# A minibinder against an S9 family peptidase

The target was an S9 family peptidase from unclassified Alphaproteobacteria, possibly a single domain of it.

Target sequence: MLPVDVSLYATPDMESRVVIRTSKGDTVTSKDYSSPRGANGYYVVNAKWSPDSQFFIYSMASSGGHSPWSFPMMVYSRQKKRIAGLSDMIEGRPTLSPDFHFAGPHTLVADTWKEPGSLDNKVPVTVDLEDAFAKLPAAD

Starting binder: EEEVELVFVFRNGRRLRFRLPADRPPSLRVRRRRLSPRSVLFIIYYRADGVSVVVEVDRRGRPRVVV

Folding the sequences together gives this model.
């Protein structure tokens, strides 16, 4: 008798791990977005360094569609040596699109949720990543 | 100089790895295409130093490089 595994329902999913390394190959930090059944994690959709190479940005989509309206966007700071969620820089609002672009050396532009139930729920947000990281609470 | 390693993991244990160094930084984009109600294709666009690589990945994690 096979164990019940909802991921076997033909949801062939790709999930991601993100590893920041030094030039010598040492791990600075990493995040693992994989799940045991391949259906409860996330995969990277867009990934790019900022124009000044001081921040690395990646956005994700849910594997298997478990959170189809959520596209987590993460930012790594070379100065702070840490990864933080963009939502923590924009008052907890979730990002609605995995798309982003830069309007400056470390100025990120992304879409976000204006309010639930609106016919036009997408509002662009502009974030100076240096300022945003300076305002974050200290990491554990 | 730091670099990012992106690893894409599949249920069958297959993995695809991409390097994104901060120096001459590449970009990576993934698109998901539904081929049928039961079939999904991932398309990974990777651009580094004037070189573009397109990798099609089927639902089992089998990659195919498309120029």
């Amino acid at each position: 008798m096979l164990p019940v595994d909802v991921s076997l329902y033909a949801t062939p999913d790709m999930e991601s791990r993100v590893v920041i390394r030094t030039s010598k190959g040492d791990t600075v930090t990493s995040k693992d977005y994989s799940s045991p059944r391949g259906a409860n994690g996330y995969y990277v959709v867009n990934a790019k360094w900022s124009p000044d190479s001081q921040f690395f940005i990646y956005s994700m989509a849910s594997s298997g569609g478990h959170s189809p309206w959520s596209f987590p966007m993460m930012v790594y700071s070379r100065q702070k040596k840490r990864i933080a969620g963009l939502s923590d820089m924009i008052e907890g609002r979730p990002t609605l699109s995995p798309d982003f672009h830069f309007a400056g050396p470390h100025t990120l532009v992304a879409d976000t949720w204006k309010e639930p139930g609106s016919l036009d729920n997408k509002v662009p947000v502009t974030v100076d990543l240096e300022d945003a990281f300076a305002k974050l609470p200290a990491a554990d | 100089e730091e670099e990012v390693e992106l690893v894409f993991v599949f249920r069958n244990g297959r993995r695809l790895r991409f390097r994104l160094p901060a120096d001459r930084p590449p970009s990576l984009r993934v698109r998901r295409r539904r081929l049928s109600p039961r079939s999904v294709l991932f398309i990974i666009y990777y651009r580094a130093d004037g070189v573009s690589v397109v990798v099609e990945v089927d639902r089992r994690g089998r990659p195919r490089v498309v120029v």

All structures and changes in binding described here were predicted by computation, and none was measured.

## The binder's first strand and its neighbours

Step 1 made four substitutions in the starting binder, the first baseline: Glu2 to Gln, Val9 to Met, Leu20 to Lys and Arg59 to Ala. Predicted binding was much weaker. Gln2 kept a hydrogen bond to target Tyr76 but gave up the salt bridges to target Arg78 and Lys81. Leu20 had rested against target Ala47 and Phe56, whereas Lys20 found no lasting partner, and Ala59 let go of target Pro12. Putting a charge on a hydrophobic patch was a plausible cause, though not an isolated one.

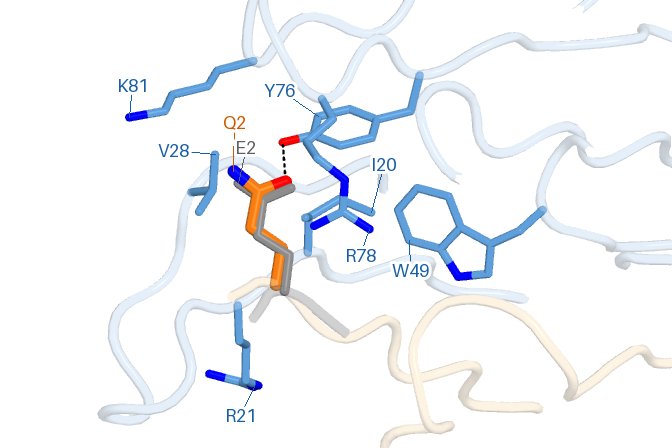
Binder Glu2 to Gln near target Tyr76, Arg78 and Lys81, with the old side chain gray, the new one orange and target residues blue. Dashes in these pictures mark polar contacts in a single prediction; the text counts only contacts that most of the models share.

Step 2 combined Glu2 to Phe, Phe10 to His, Leu20 to Lys and Phe42 to Arg, and predicted affinity fell sharply. The binder shifted, with Phe2 lying against target Thr22, Val28 and Arg78. His10 still reached target Met14, but Arg42 lost that residue and target Tyr43. Lys20 again made no stable contact, adding to the suspicion that this site needed a nonpolar side chain.

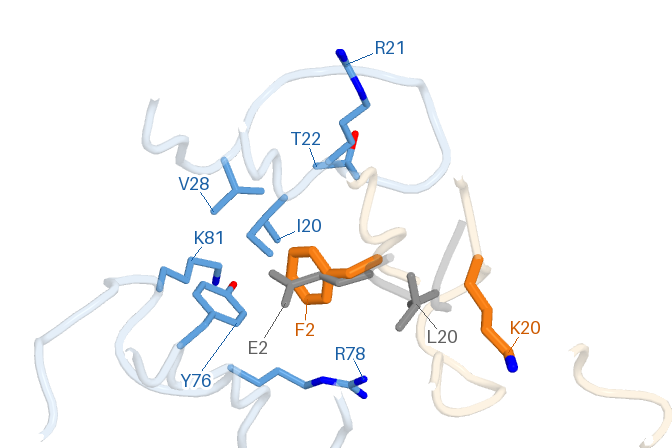
Binder Glu2 to Phe and Leu20 to Lys, with target Thr22, Val28, Tyr76 and Arg78.

In step 3, Val4 to Ile, Leu6 to Phe, Val9 to Ile and Leu28 to Asn were together predicted to be very harmful. No reliable bound structure emerged. In the baseline, the binder's first strand paired with the target strand running from Glu15 to Arg21. This placed binder Val4 against target Ile20, Trp49 and Phe56, and binder Leu6 against target Val18, Val44 and Phe56. Larger side chains may have crowded that space.

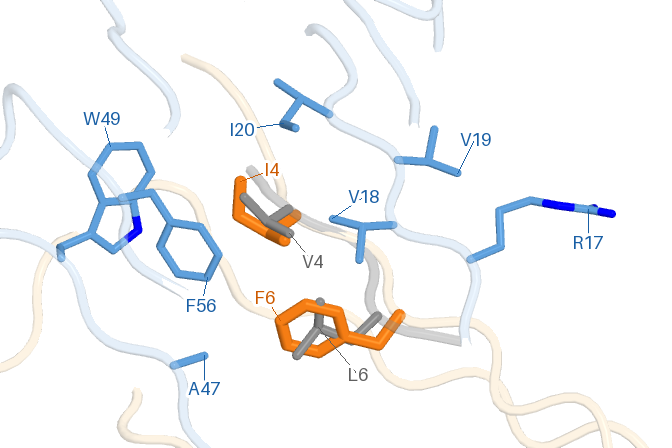
Binder Leu6 to Phe and Val4 to Ile, with target Val18, Ile20, Trp49 and Phe56.

Step 4 tried Val4 to Asp, Pro25 to Arg, Val30 to Phe and Tyr46 to Phe, and badly underperformed in silico. Its placement on the target was also uncertain. Asp4 would have brought a carboxylate into hydrophobic surroundings, while Phe30 added bulk where valine had fitted against target Tyr43 and Val45. Either could have been costly.

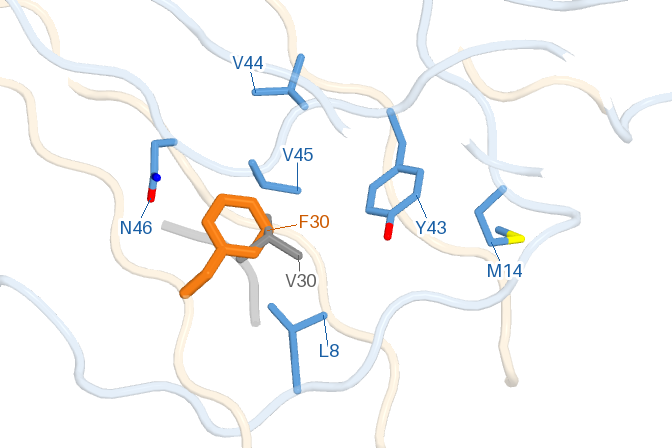
Binder Val30 to Phe beside target Tyr43, Val44 and Val45.

## Loops and edges of the interface

With Ala22 to Glu and Ile44 to Leu in step 5, predicted binding was weaker. Glu22 preserved alanine's contacts with target Trp49 and Ser53 and formed a salt bridge to target Arg78, but binder Glu2 lost its own bridge to that arginine. The new ion pair thus seemed only to replace an old one. Leu44 lost a marginal contact with target Met14.

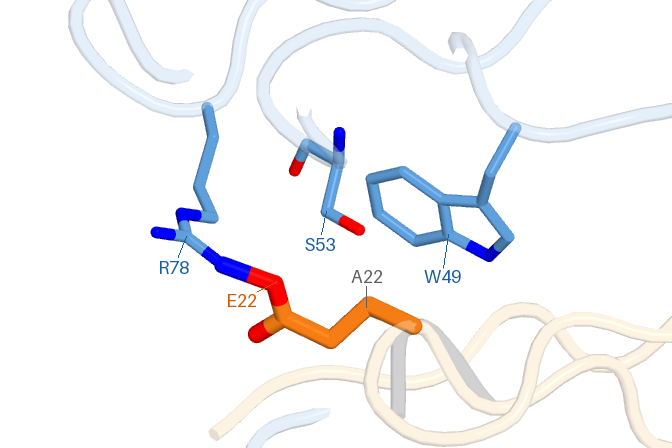
Binder Ala22 to Glu, with target Trp49, Ser53 and Arg78.

Step 6 introduced Val4 to Asp, Phe10 to Asp, Leu20 to Phe and Arg59 to Ile. Predicted affinity dropped steeply, and no binding mode could be trusted. Acids had replaced nonpolar residues facing target Ile20 and Met14, and a ring had replaced the leucine beside target Phe56. Asp4, shared with step 4, was a reasonable suspect because burying a charge means stripping away its water.

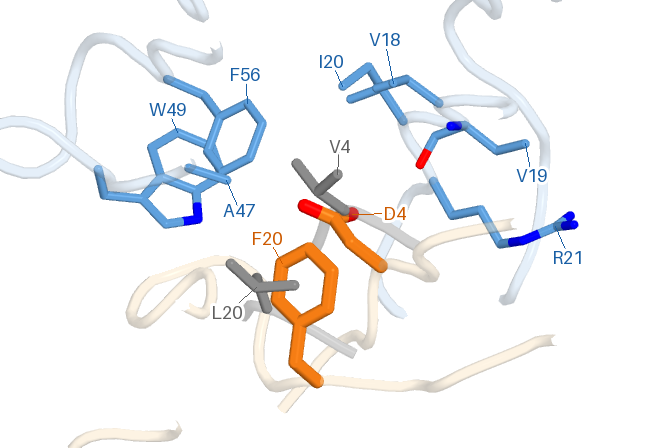
Binder Val4 to Asp and Leu20 to Phe, overlaid on the earlier design's pose, with target Ile20, Ala47, Trp49 and Phe56.

Step 7 paired Arg11 to Pro with Arg59 to Asn and outperformed the baseline in silico. Pro11 stayed against target Arg37, though without arginine's hydrogen bond to its backbone, and Asn59 only grazed target Pro12. Meanwhile, binder Arg32 gained a salt bridge to target Asp13, and binder Phe42 settled against the same residue. Proline may have stiffened the loop or relieved repulsion between arginines. Both substitutions were carried into the new baseline.

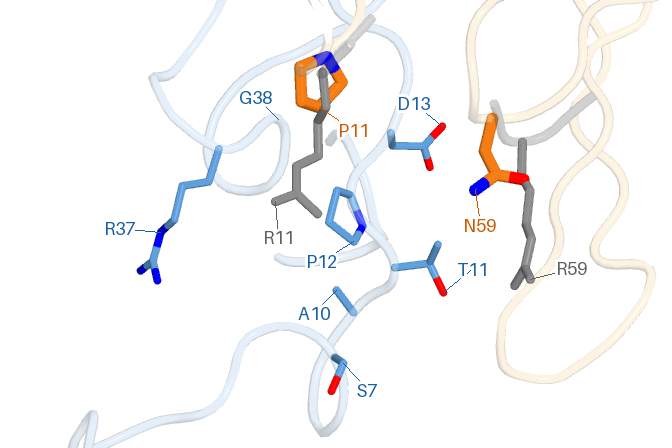
Binder Arg11 to Pro and Arg59 to Asn, with target Pro12, Asp13 and Arg37.

Glu1 to Gln and Phe42 to Ala, in step 8, were predicted to be harmless but brought no gain, so the baseline stood. Gln1 lost the backbone hydrogen bond to target Ser23 and the salt bridge to target Arg78. Ala42 no longer reached target Asp13, Met14 or Tyr43. These contacts appeared dispensable, although new ones, such as binder Leu41 against target Pro12, may have compensated.

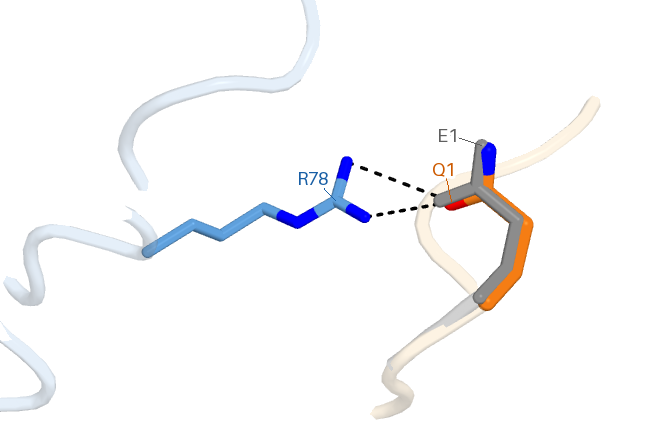
Binder Glu1 to Gln beside target Arg78.

## The faces around target Val44 and Trp49

Step 9 changed Phe8 to Gln and Pro21 to Ser, and predicted binding became far weaker. Phe8 had covered target Met14 and Val44. Gln8 kept the former and hydrogen-bonded to target Ser16, but left the valine, while binder Leu6 lost target Val18 and Phe56. Position 21 merely brushed target Trp49 either way. The polar bond probably could not repay the lost hydrophobic burial, though removing proline may also have mattered.

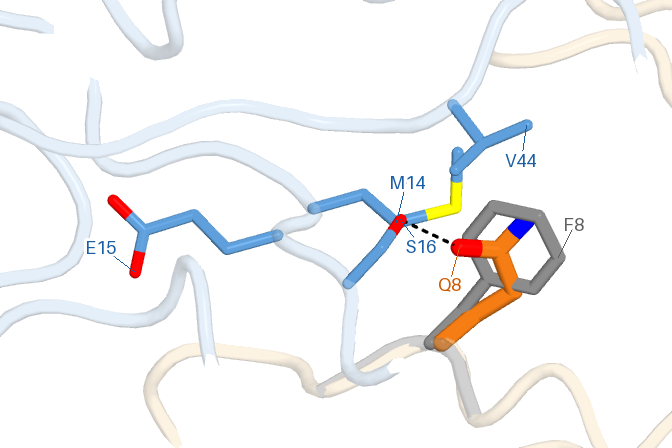
Binder Phe8 to Gln, with target Met14, Ser16 and Val44.

For step 10, Leu6 to Trp and Arg15 to Tyr, predicted affinity fell a long way. Trp6 touched target Val44, Ala47 and Phe56 but not Val18. Its binder neighbours lost contacts too: Phe8 with target Val44, and Leu20 with target Ala47. The indole seemed to displace them, outweighing any benefit of removing the binder's positive charge near target Arg17.

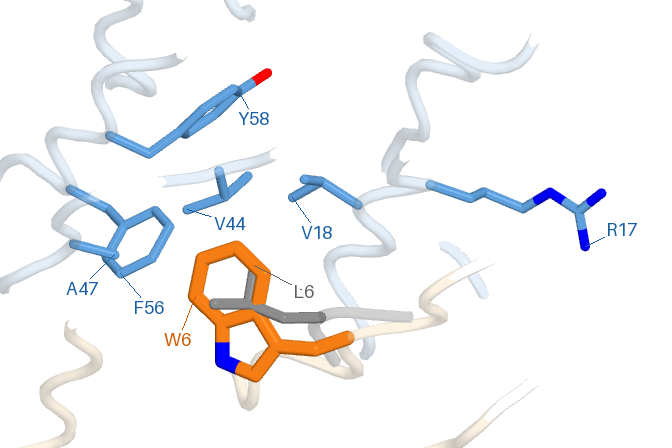
Binder Leu6 to Trp, with target Val18, Val44, Ala47 and Phe56.

Step 11 brought together Glu2 to Met, Phe8 to Val, Leu28 to Lys and Arg29 to Lys. The set was predicted to be severely harmful, and gave no dependable complex to interpret. Valine may have been too short to span target Met14 and Val44. Binder Leu28, whose backbone paired with target Ala47, had also become polar, as in step 3.

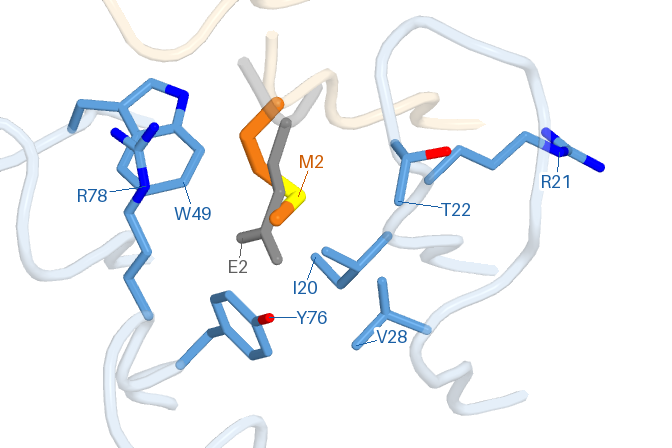
Binder Glu2 to Met, with target Ile20, Trp49, Tyr76 and Arg78.

In step 12, a variant carrying Glu1 to Lys, Leu20 to Arg, Ala22 to Phe and Arg32 to Asn underperformed heavily in silico. Arg20, like lysine earlier, left the patch at target Ala47 and Phe56, and Phe22 scarcely met target Trp49. Lys1 could not form the salt bridge to target Arg78. Asn32 exchanged the bridge to target Asp13 for a hydrogen bond to target Ser7. With so many losses, no single one could be blamed.

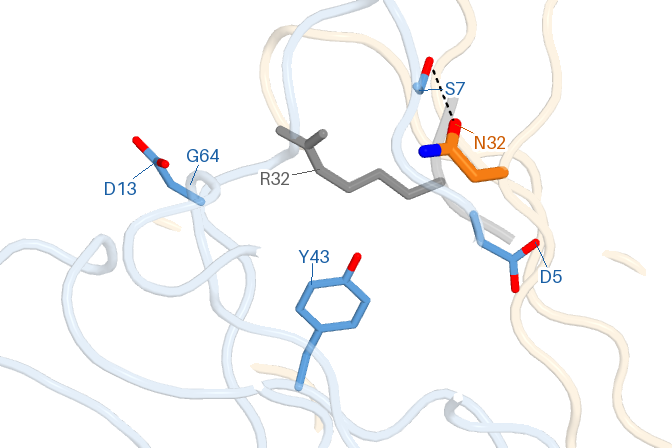
Binder Arg32 to Asn, with target Ser7, Asp13 and Tyr43.

## The binder's N-terminus and the paired strands

Step 13 made Glu1 to Gly, Glu2 to Leu, Pro25 to Asp and Ala48 to Gln, and predicted affinity rose. Both N-terminal glutamates gave up their salt bridges, but Gly1 kept the backbone bond to target Ser23. Leu2 nestled among target Ile20, Trp49, Tyr76 and Arg78, plausibly extending the hydrophobic interface. Asp25 formed a salt bridge with target Lys48, binder Pro26 took over the contact with target Trp49, and Gln48 made no steady contact. All four substitutions entered the baseline, with the credit undivided.

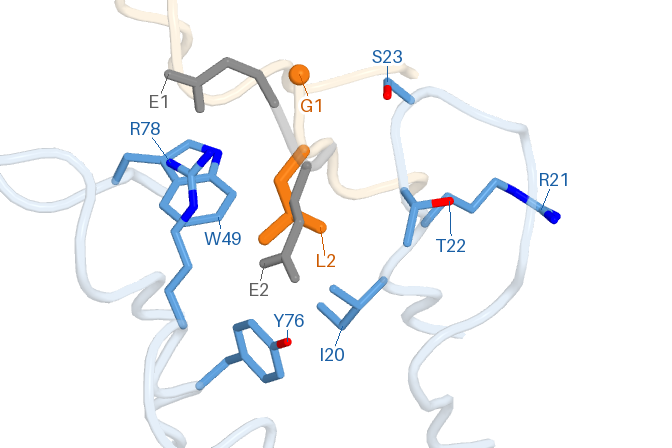
Binder Glu2 to Leu and Glu1 to Gly, with target Ile20, Ser23, Trp49, Tyr76 and Arg78.

After Gly1 to Asp and Val9 to Ile in step 14, predicted binding was essentially unchanged, and neither was kept. Asp1 restored a salt bridge to target Arg78, and Ile9 added contact with target Arg17 while retaining its backbone bond to target Glu15. However, binder Leu2 lost target Ile20. As in step 8, an ion pair at the chain's tip seemed to count for little.

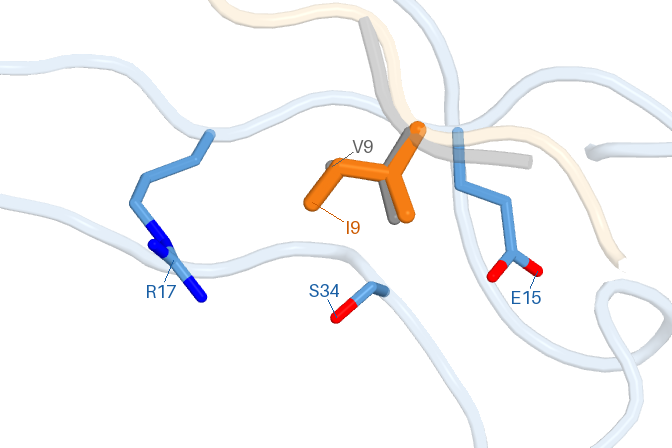
Binder Val9 to Ile, with target Glu15 and Arg17.

Step 15 tested Glu3 to Gln, Val4 to Ala, Pro26 to Arg and Arg34 to Phe, which were jointly predicted to be harmful. Gln3 maintained the backbone pairing with target Arg21, and Phe34 lost only a faint contact with target Thr11. Ala4 still touched target Trp49 and Phe56 but fell short of Ile20, while Arg26 abandoned target Trp49. Thinner packing in this hydrophobic region was the likeliest explanation.

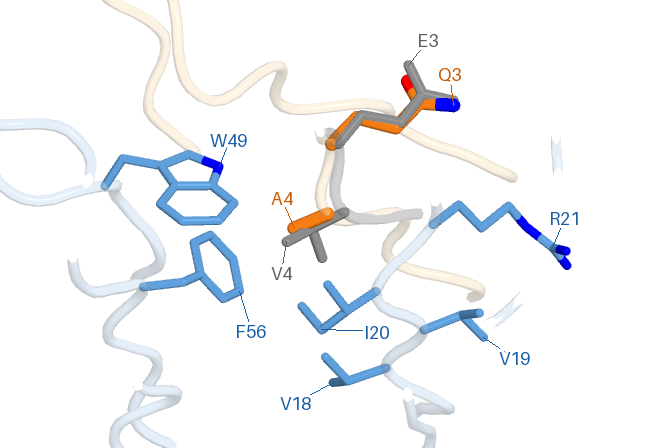
Binder Val4 to Ala and Glu3 to Gln, with target Ile20, Arg21, Trp49 and Phe56.

Step 16 comprised Phe8 to Tyr, Pro11 to Ile, Leu28 to Ile and Arg38 to Gln. Predicted affinity held level, leaving the baseline in place. Tyr8 retained target Met14 and Val44, reached target Tyr43 and hydrogen-bonded to the Val44 backbone, although binder Leu6 and Leu20 lost some packing. The other substitutions reproduced the old contacts. An aromatic ring apparently sufficed at position 8, and proline was not essential at position 11.

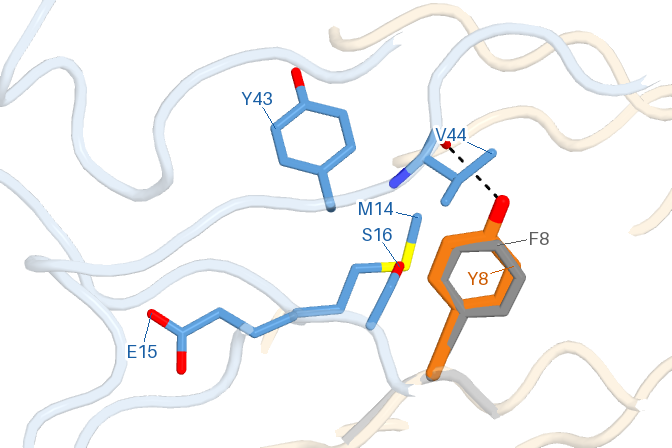
Binder Phe8 to Tyr, with target Met14, Tyr43 and Val44.

Leu20 to Met and Val30 to Ala made up step 17, which underperformed in silico. Met20 matched leucine's contacts with target Ala47, Trp49 and Phe56. Ala30 kept its backbone pairing with target Val45 but lost target Tyr43. That lost packing may explain the result, although methionine's greater flexibility could have contributed.

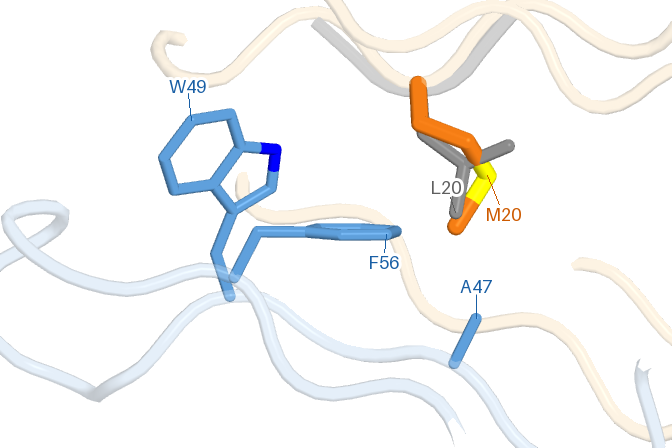
Binder Leu20 to Met, with target Ala47, Trp49 and Phe56.

Step 18 substituted Val4 to Met, Glu5 to Phe, Leu6 to Gln and Asn59 to Thr, and predicted binding was much weaker. The binder adopted a different pose, with Thr59 against target Met14 and positions 4 to 6 out of stable contact. Gone were their hydrophobic packing, Glu5's backbone bond to target Val19 and its salt bridge to target Arg21. This stretch probably anchored the original arrangement.

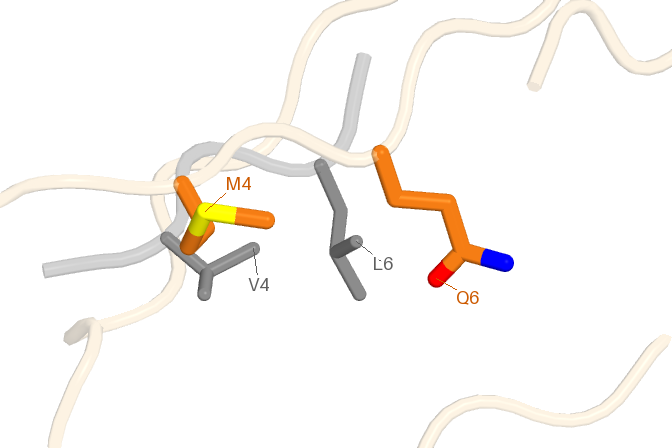
Binder Val4 to Met and Leu6 to Gln, with the old binder overlaid on the new pose and no target residue near enough to draw.

In step 19, Gly1 to Glu, Leu2 to Glu, Phe10 to Asp and Ser27 to Arg lowered predicted affinity. The glutamates recovered their original salt bridges, but position 2 lost target Ile20 and Trp49. This was consistent with leucine being preferable there. However, Asp10 also put a charge against target Met14, and Arg27 placed a like charge beside target Lys48, so the cause remained uncertain.

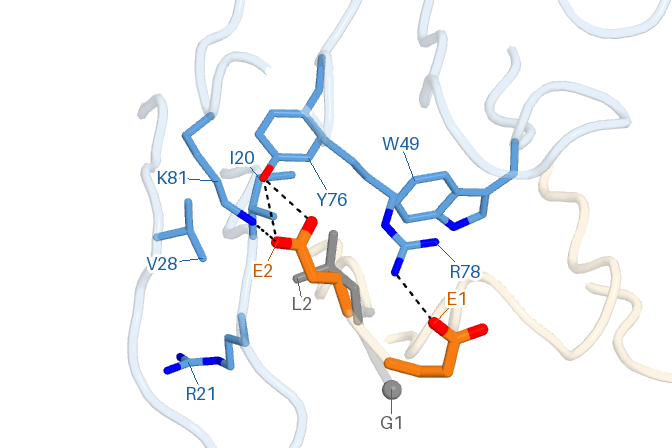
Binder Leu2 to Glu and Gly1 to Glu, with target Ile20, Trp49, Tyr76, Arg78 and Lys81.

## The whole interface

The best design was the baseline from step 13, which outperformed the starting binder in silico and had a confidently modelled interface. It carried Glu1 to Gly, Glu2 to Leu, Arg11 to Pro, Pro25 to Asp, Ala48 to Gln and Arg59 to Asn.

Final binder: GLEVELVFVFPNGRRLRFRLPADRDPSLRVRRRRLSPRSVLFIIYYRQDGVSVVVEVDNRGRPRVVV

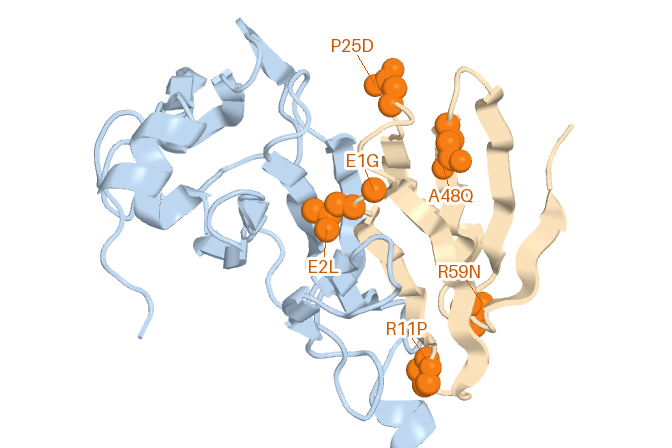
The final complex, with the target pale blue, the binder pale orange and side chains that differ from the start as orange spheres.

The predictions favored a binder that paired its backbone with two target strands, using binder positions 3 to 9 along target Glu15 to Arg21, and binder positions 28 and 30 against target Ala47 and Val45. They favored closely fitting aliphatic side chains over the target's hydrophobic surface: valine at binder positions 4 and 30, and leucine at 6, 20 and probably 2. Binder position 8 suited phenylalanine or tyrosine over target Met14 and Val44.

At the rim, the best design paired binder Glu5, Asp25 and Arg32 with target Arg21, Lys48 and Asp13, while binder positions 1, 9, 11 and 42 tolerated some variation. Since substitutions always came in groups, these preferences remained inferences. The predictions argued against charge at binder positions 4 and 20, resizing 4 or 30, bulky or polar residues at 6, losing the ring at 8, and trading hydrophobic packing for exposed salt bridges.